The binder covers a patch of the bacterial molybdopterin synthase sulfur carrier subunit made of a short helix, an arginine-bearing loop and neighboring strands with exposed hydrophobic side chains.

Target sequence: MTRVAFLIPAALRPLAEGRSRLHVDVPRGSPSLGEALDALWALYPGIRDRVLTEQGEVRPHVNVFVGTESSRWSGGLATPVPEGAEISILPAVSGG

The starting antibody Fv, our first working design: VH: QVQLQESGPGLVKPSETLSLTCTVSGFSISGYDWHWVRQAPGKGLEWLGVIDPSGAANYNTPFTSRLTISVDTSKNQFSLKLSSVTAADTAVYYCARLDLEGDYHWGQGTLVTVSS VL: EIVLTQSPDFQSVTPKEKVTITCRASQSIEDDLHWYQQKPDQSPKLLIKHASELLSGIPSRFSGSGSGTDFTLTINSLEAEDAATYYCQQDGKEPTTFGQGTKLEIK

Numbering is sequential along each chain, and residues without a heavy-chain or light-chain label belong to the target. All structures here are modeled, and every verdict on binding is a prediction drawn from them, not a measurement.

What happens if we combine heavy-chain W34L and N58S? The tryptophan makes no steady target contact, while the asparagine rests against A10 and hydrogen-bonds to its backbone.

Prediction: The predicted effect is strongly negative, and the working design stays. The model cannot place this variant reliably. Either a lost hydrogen bond or disturbed packing within the antibody could be responsible.

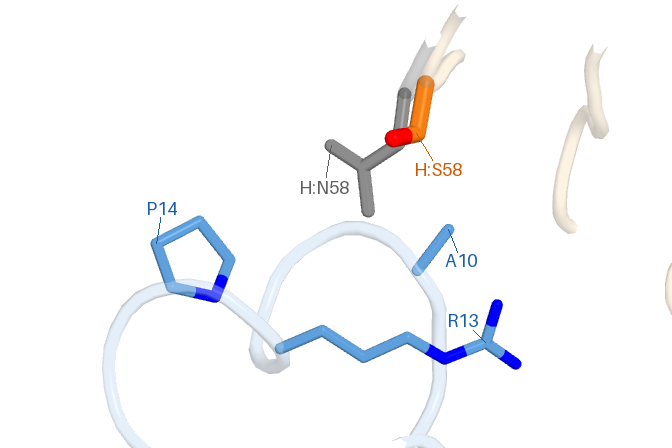
Heavy-chain N58S beside target A10, R13 and P14, with the old side chain gray, the new one orange and target residues blue. Throughout, dashed lines are the polar contacts of just the one model drawn; the text counts only contacts that most of the models share.

What does heavy-chain S30T do, adding a methyl group to a serine that sits against V93?

Prediction: Expected affinity is essentially unchanged, and we keep serine. Threonine also meets V93, so its methyl seems to add little.

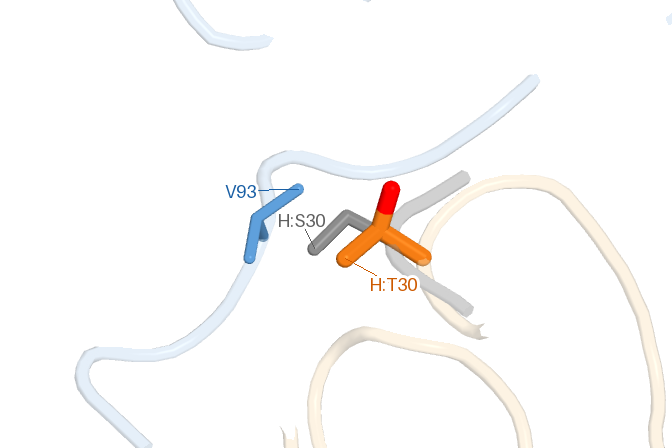
Heavy-chain S30T beside target V93.

How does light-chain D91Q fare? This aspartate hydrogen-bonds to S20 through its own backbone.

Prediction: The design is far less likely to bind, by the model, and is set aside. No dependable pose emerges. Glutamine has the same backbone atoms, so the aspartate side chain may help shape the loop or complement nearby R21.

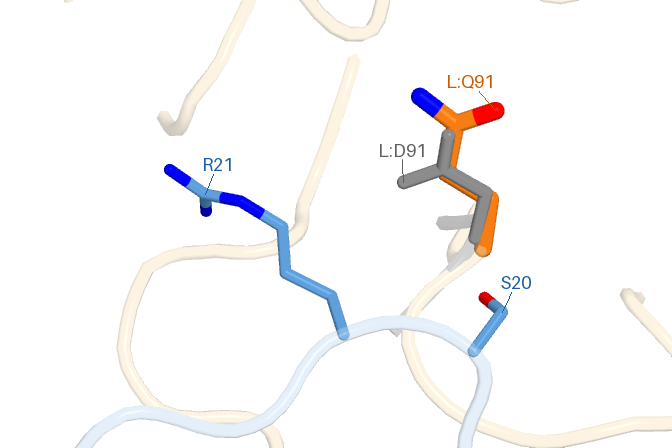
Light-chain D91Q near target S20 and R21.

And light-chain E94Q? The glutamate lies along R13 and forms a salt bridge with it, while its backbone bonds to that of G18.

Prediction: This mutation is expected to reduce affinity sharply, so glutamate stays. The variant's placement is uncertain. Because glutamine is similar in size but neutral, losing the charge opposite R13 is the likely cause.

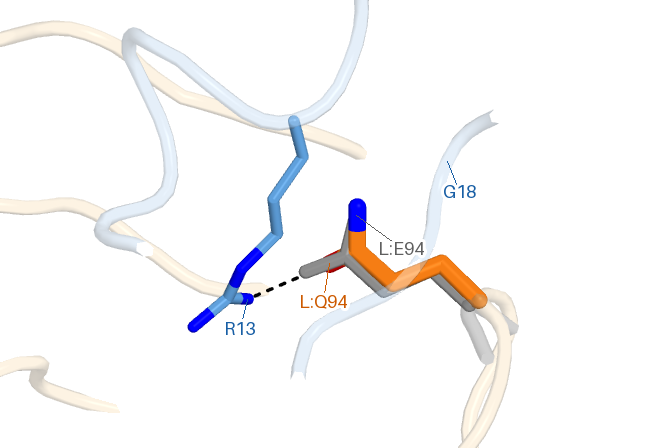
Light-chain E94Q with target R13 and G18.

What if light-chain K93R exchanges one positive side chain for another? The lysine leans against R19.

Prediction: The model finds binding much less likely, and we retain lysine. There is no trustworthy complex to inspect, but the broader guanidinium group may be harder to fit beside a target arginine.

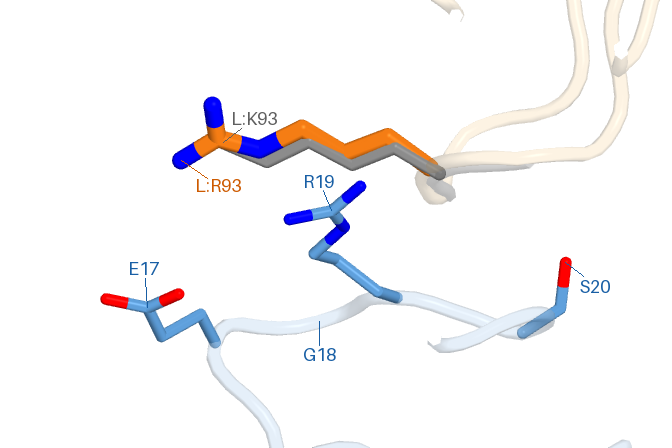
Light-chain K93R beside the target loop from E17 to S20.

What comes of pairing heavy-chain G31L with light-chain E94D? The glycine only grazes L90, and the glutamate holds R13 and the G18 backbone.

Prediction: Together they have a large negative predicted effect, and the pair is dropped. Its pose is unresolved. One mutation adds bulk and the other shortens an acid while keeping its charge, but we cannot assign the loss to either.

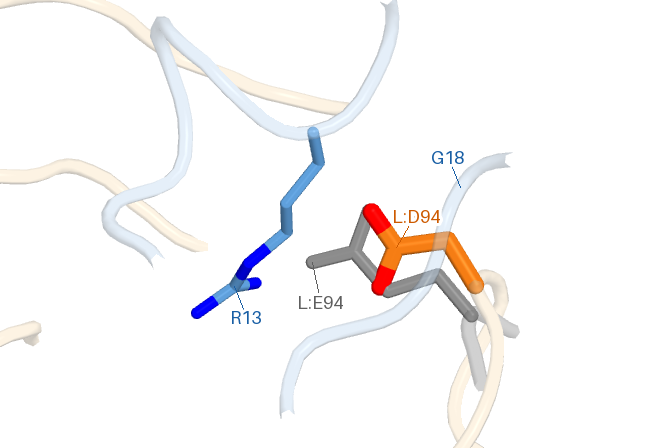
Light-chain E94D with target R13 and G18.

How about heavy-chain D52L with light-chain D91E and E94Q? The heavy-chain aspartate touches A10 and P91 and bonds to the A11 backbone. The light-chain aspartate bonds to S20, and the glutamate engages R13 and G18.

Prediction: Expected affinity falls steeply, with no reliable pose, so the working design stands. Light-chain E94Q was damaging alone and could suffice to explain this, leaving the other mutations unjudged.

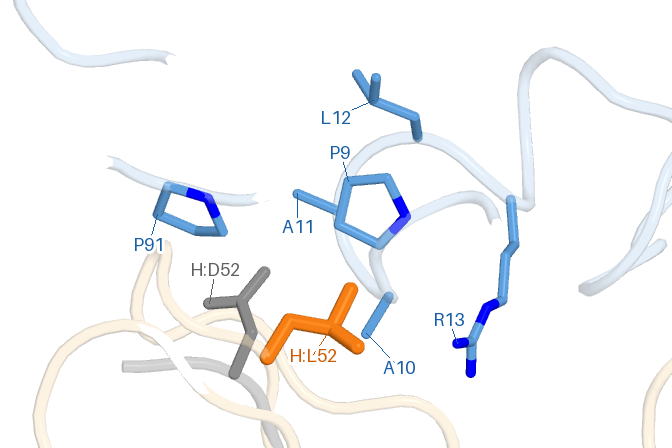
Heavy-chain D52L laid onto the earlier design's pose, near target A10, A11 and P91.

What follows from heavy-chain D33W and L100R plus light-chain D91E? In that order, the original residues form a salt bridge with R13, nestle against F65 and T68, and bond to S20.

Prediction: By the model, this design is much less likely to bind, and we leave it behind. Its contacts cannot be trusted. Removing an arginine's partner and putting charge on a largely nonpolar patch are both plausible costs.

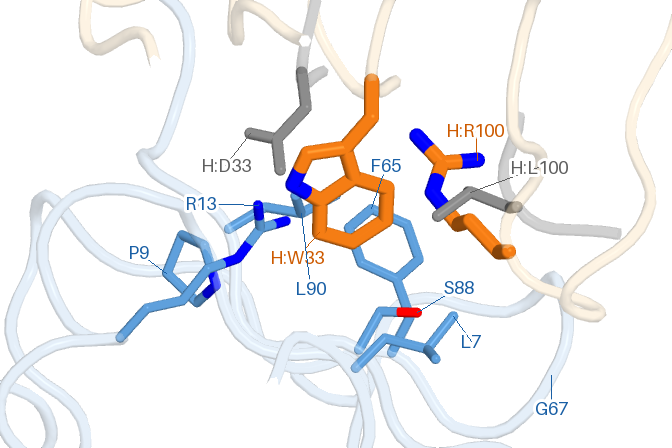
Heavy-chain L100R and D33W among target residues including L7, R13, F65 and L90.

What if we alter charges with heavy-chain L100D and light-chain E30K? The leucine covers F65 and T68, while the glutamate pairs with R3 and touches H23.

Prediction: The pair is expected to reduce affinity greatly and is not kept. No convincing pose results. Burying aspartate against phenylalanine may be costly, and lysine may repel R3, though the effects are not separated.

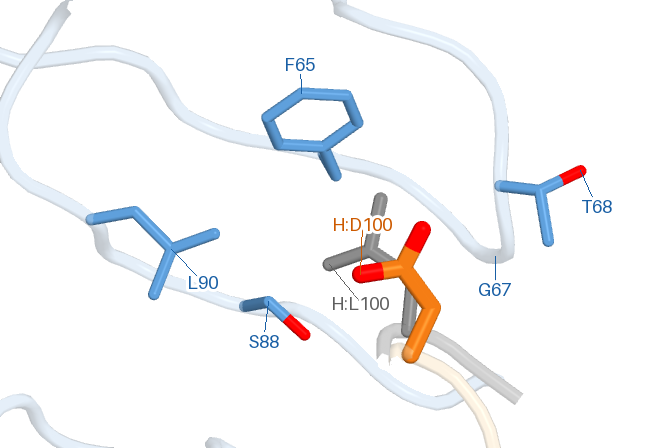
Heavy-chain L100D laid onto the earlier design's pose, near target F65 and T68.

How do heavy-chain N58F and light-chain G92D and E94L act together? The asparagine bonds to A10, the glycine's backbone pairs with S20 and R21, and the glutamate meets R13 and G18.

Prediction: The computed effect is heavily negative, and nothing carries forward. The binding geometry is uncertain, but leucine cannot form the R13 salt bridge, which probably contributes.

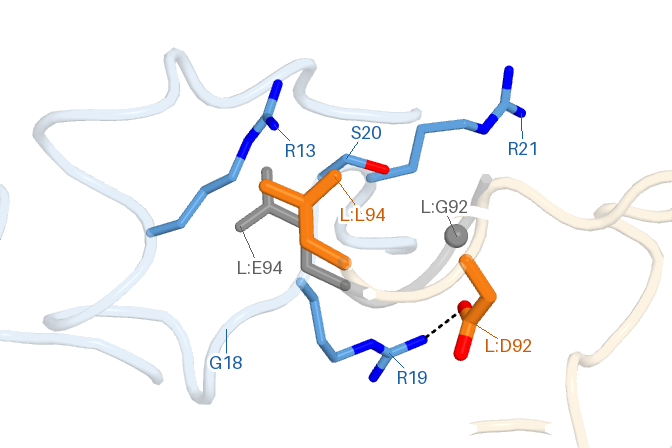
Light-chain G92D and E94L beside target R13 and G18 through R21.

What does an aromatic ring do in light-chain D32Y? The aspartate fits against R21 and H23, with a salt bridge to the first and a hydrogen bond to the second.

Prediction: Binding becomes far less likely in the model, so aspartate remains. Without a settled pose, we can only infer that tyrosine is too bulky for this polar niche.

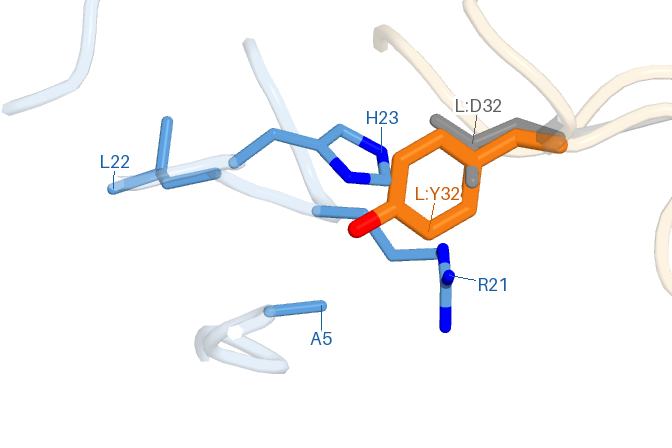
Light-chain D32Y laid onto the earlier design's pose, near target R21 and H23.

What about light-chain D32Q, at that same contact with R21 and H23, together with heavy-chain P53V, where proline just brushes P91?

Prediction: The predicted effect is about neutral, and the working design is unchanged. Glutamine touches and hydrogen-bonds to R21 but gives up the salt bridge and H23, while valine contacts P91 and V93. Light-chain E30 switches its salt bridge from R3 to R19, and light-chain K93 leaves R19. Gains and losses may cancel.

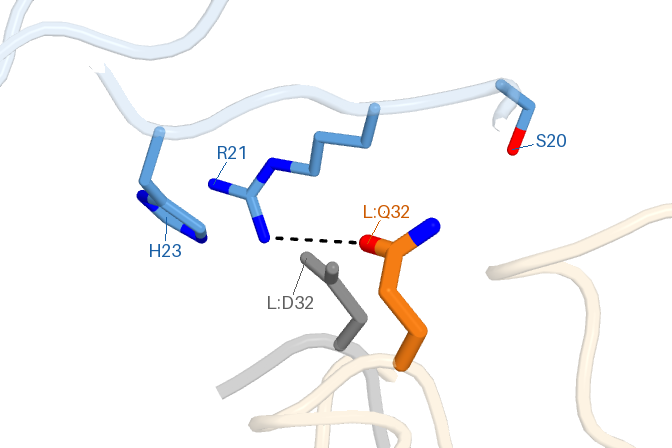
Light-chain D32Q with target S20, R21 and H23.

How does heavy-chain D52Y fare alone? The aspartate tucks against A10 and P91 and bonds to the A11 backbone.

Prediction: A large reduction in affinity is expected, and the mutation is discarded. The model finds no clear placement. A short acid probably suits the exposed backbone at the start of this helix better than a large ring does.

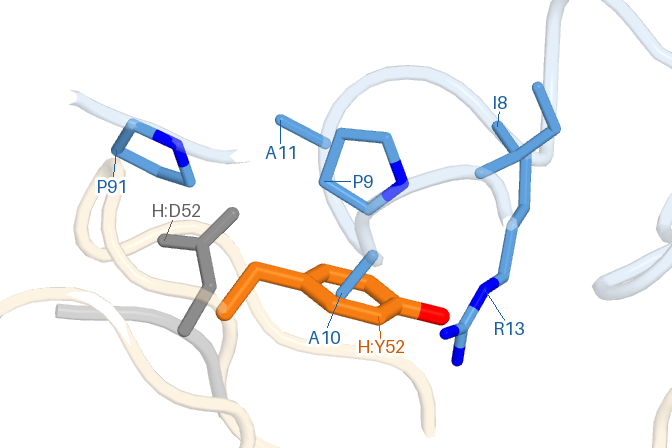
Heavy-chain D52Y laid onto the earlier design's pose, near target A10, A11 and P91.

What happens with heavy-chain P53Y and N58L plus light-chain H50Y? The proline skims P91, the asparagine bonds to the A10 backbone, and the histidine touches and hydrogen-bonds to R21.

Prediction: This design is much less likely to bind, by the model, and is not adopted. Crowding by the tyrosines or lost hydrogen bonds might be responsible, but the pose is too doubtful to tell.

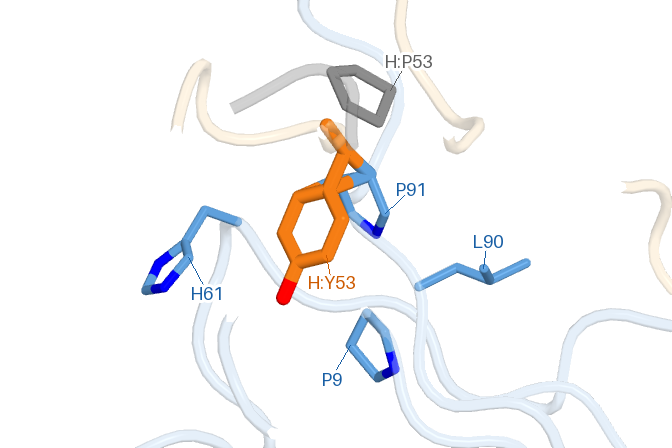
Heavy-chain P53Y near target P9, H61, L90 and P91.

What do light-chain G92N and E94D do together? The glycine bonds to S20 and R21 through its backbone, and the glutamate pairs with R13 and the G18 backbone.

Prediction: The predicted effect is positive, and this becomes the working design. Asparagine preserves the backbone pairing and adds hydrogen bonding to R19, while aspartate keeps both R13 and G18. Light-chain H50 gains a hydrogen bond to E86, although heavy-chain N58 loses its bond to A10 and light-chain D31 its salt bridge with R21. The new hold on R19 may explain the gain, but neither mutation is tested alone.

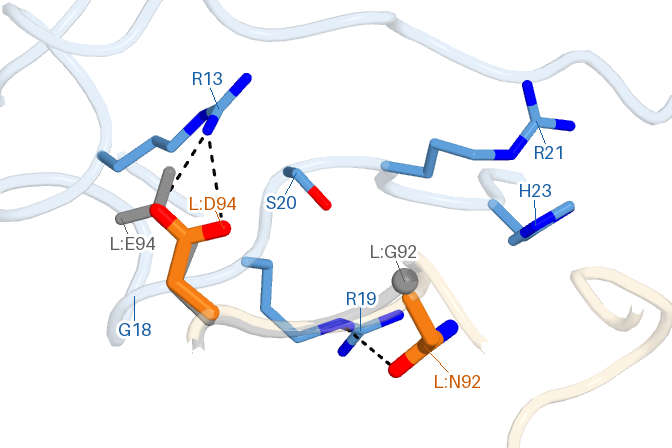
Light-chain G92N and E94D with target R13, G18, R19, S20 and R21.

On this background, what comes of heavy-chain S30T and G31L with light-chain E30Y? The serine now only grazes V93, the glycine has no steady contact, and the glutamate pairs with R3 and touches H23.

Prediction: The combination is expected to enhance affinity, and all three mutations join the working design. Threonine sits against V93, leucine brushes L90, and tyrosine lies against H23 without the R3 salt bridge. Heavy-chain Y32 loses contact with L7 and L90, light-chain H50 loses its E86 bond, and light-chain K93 comes near the like charge of R19. Better packing may outweigh these costs, though the contacts give no clear explanation. Heavy-chain G31L and light-chain E94D, unfavorable as a pair earlier, now coexist, suggesting that context matters.

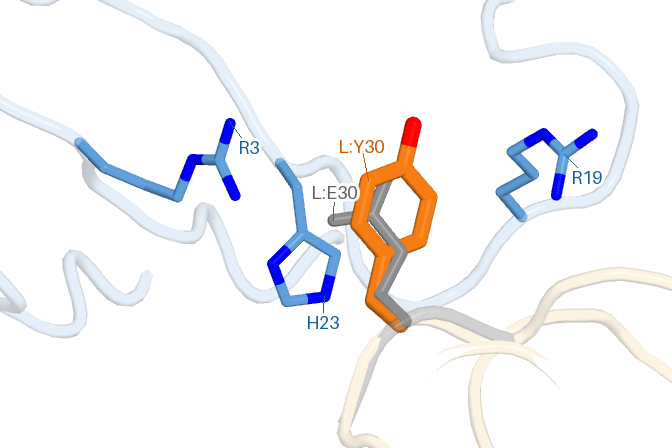
Light-chain E30Y near target R3, R19 and H23.

What does heavy-chain W34E do, putting an acid in place of a tryptophan that has no steady target contact?

Prediction: The design is more likely to bind, by the model, and the mutation is kept. Glutamate makes no steady contact either, so the contacts do not explain the gain. An indirect effect on the neighboring loop is possible.

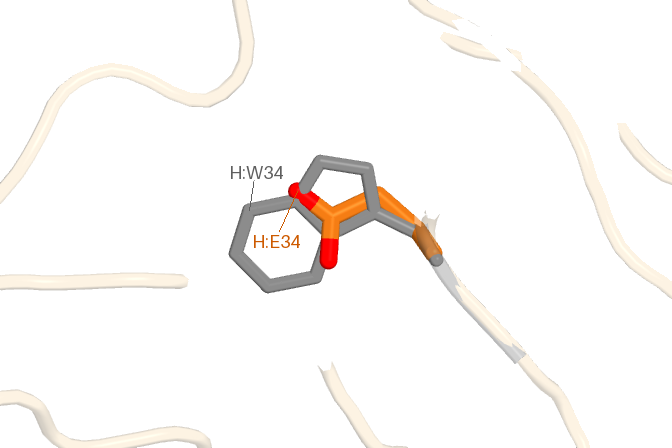
Heavy-chain W34E, with no target residue close enough to be drawn.

The best design overall carries heavy-chain S30T, G31L and W34E with light-chain E30Y, G92N and E94D. Its interface is modeled with confidence, and it is predicted to be far more likely to bind than the start.

Final sequence: VH: QVQLQESGPGLVKPSETLSLTCTVSGFSITLYDEHWVRQAPGKGLEWLGVIDPSGAANYNTPFTSRLTISVDTSKNQFSLKLSSVTAADTAVYYCARLDLEGDYHWGQGTLVTVSS VL: EIVLTQSPDFQSVTPKEKVTITCRASQSIYDDLHWYQQKPDQSPKLLIKHASELLSGIPSRFSGSGSGTDFTLTINSLEAEDAATYYCQQDNKDPTTFGQGTKLEIK

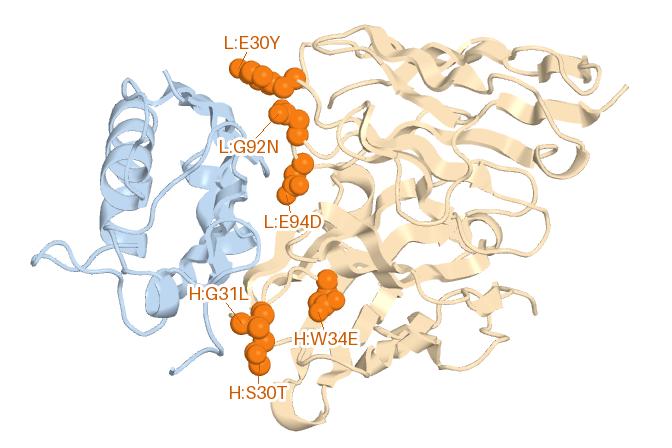
The whole final complex, with the target pale blue, the binder pale orange and side chains that differ from the start as orange spheres.

So what does this target want? The predictions favor acids facing its arginines: heavy-chain D33 and an aspartate or glutamate at light-chain 94 for R13, and light-chain D32 for R21. They favor backbone pairing with G18, S20 and R21, in a loop that retains light-chain D91 and K93 and offers the polar light-chain N92 to R19.

Elsewhere, the favored design sets short polar side chains, heavy-chain D52 and N58, against the backbone at A10 and A11. It packs heavy-chain L100 against F65 and T68, heavy-chain T30 against V93, and light-chain Y30 against H23, though the evidence for these preferences comes from combined mutations.

The predictions argue against neutralizing light-chain 91 or 94, placing arginine at light-chain 93, or forcing a large ring into the polar sites at heavy-chain 52 and light-chain 32.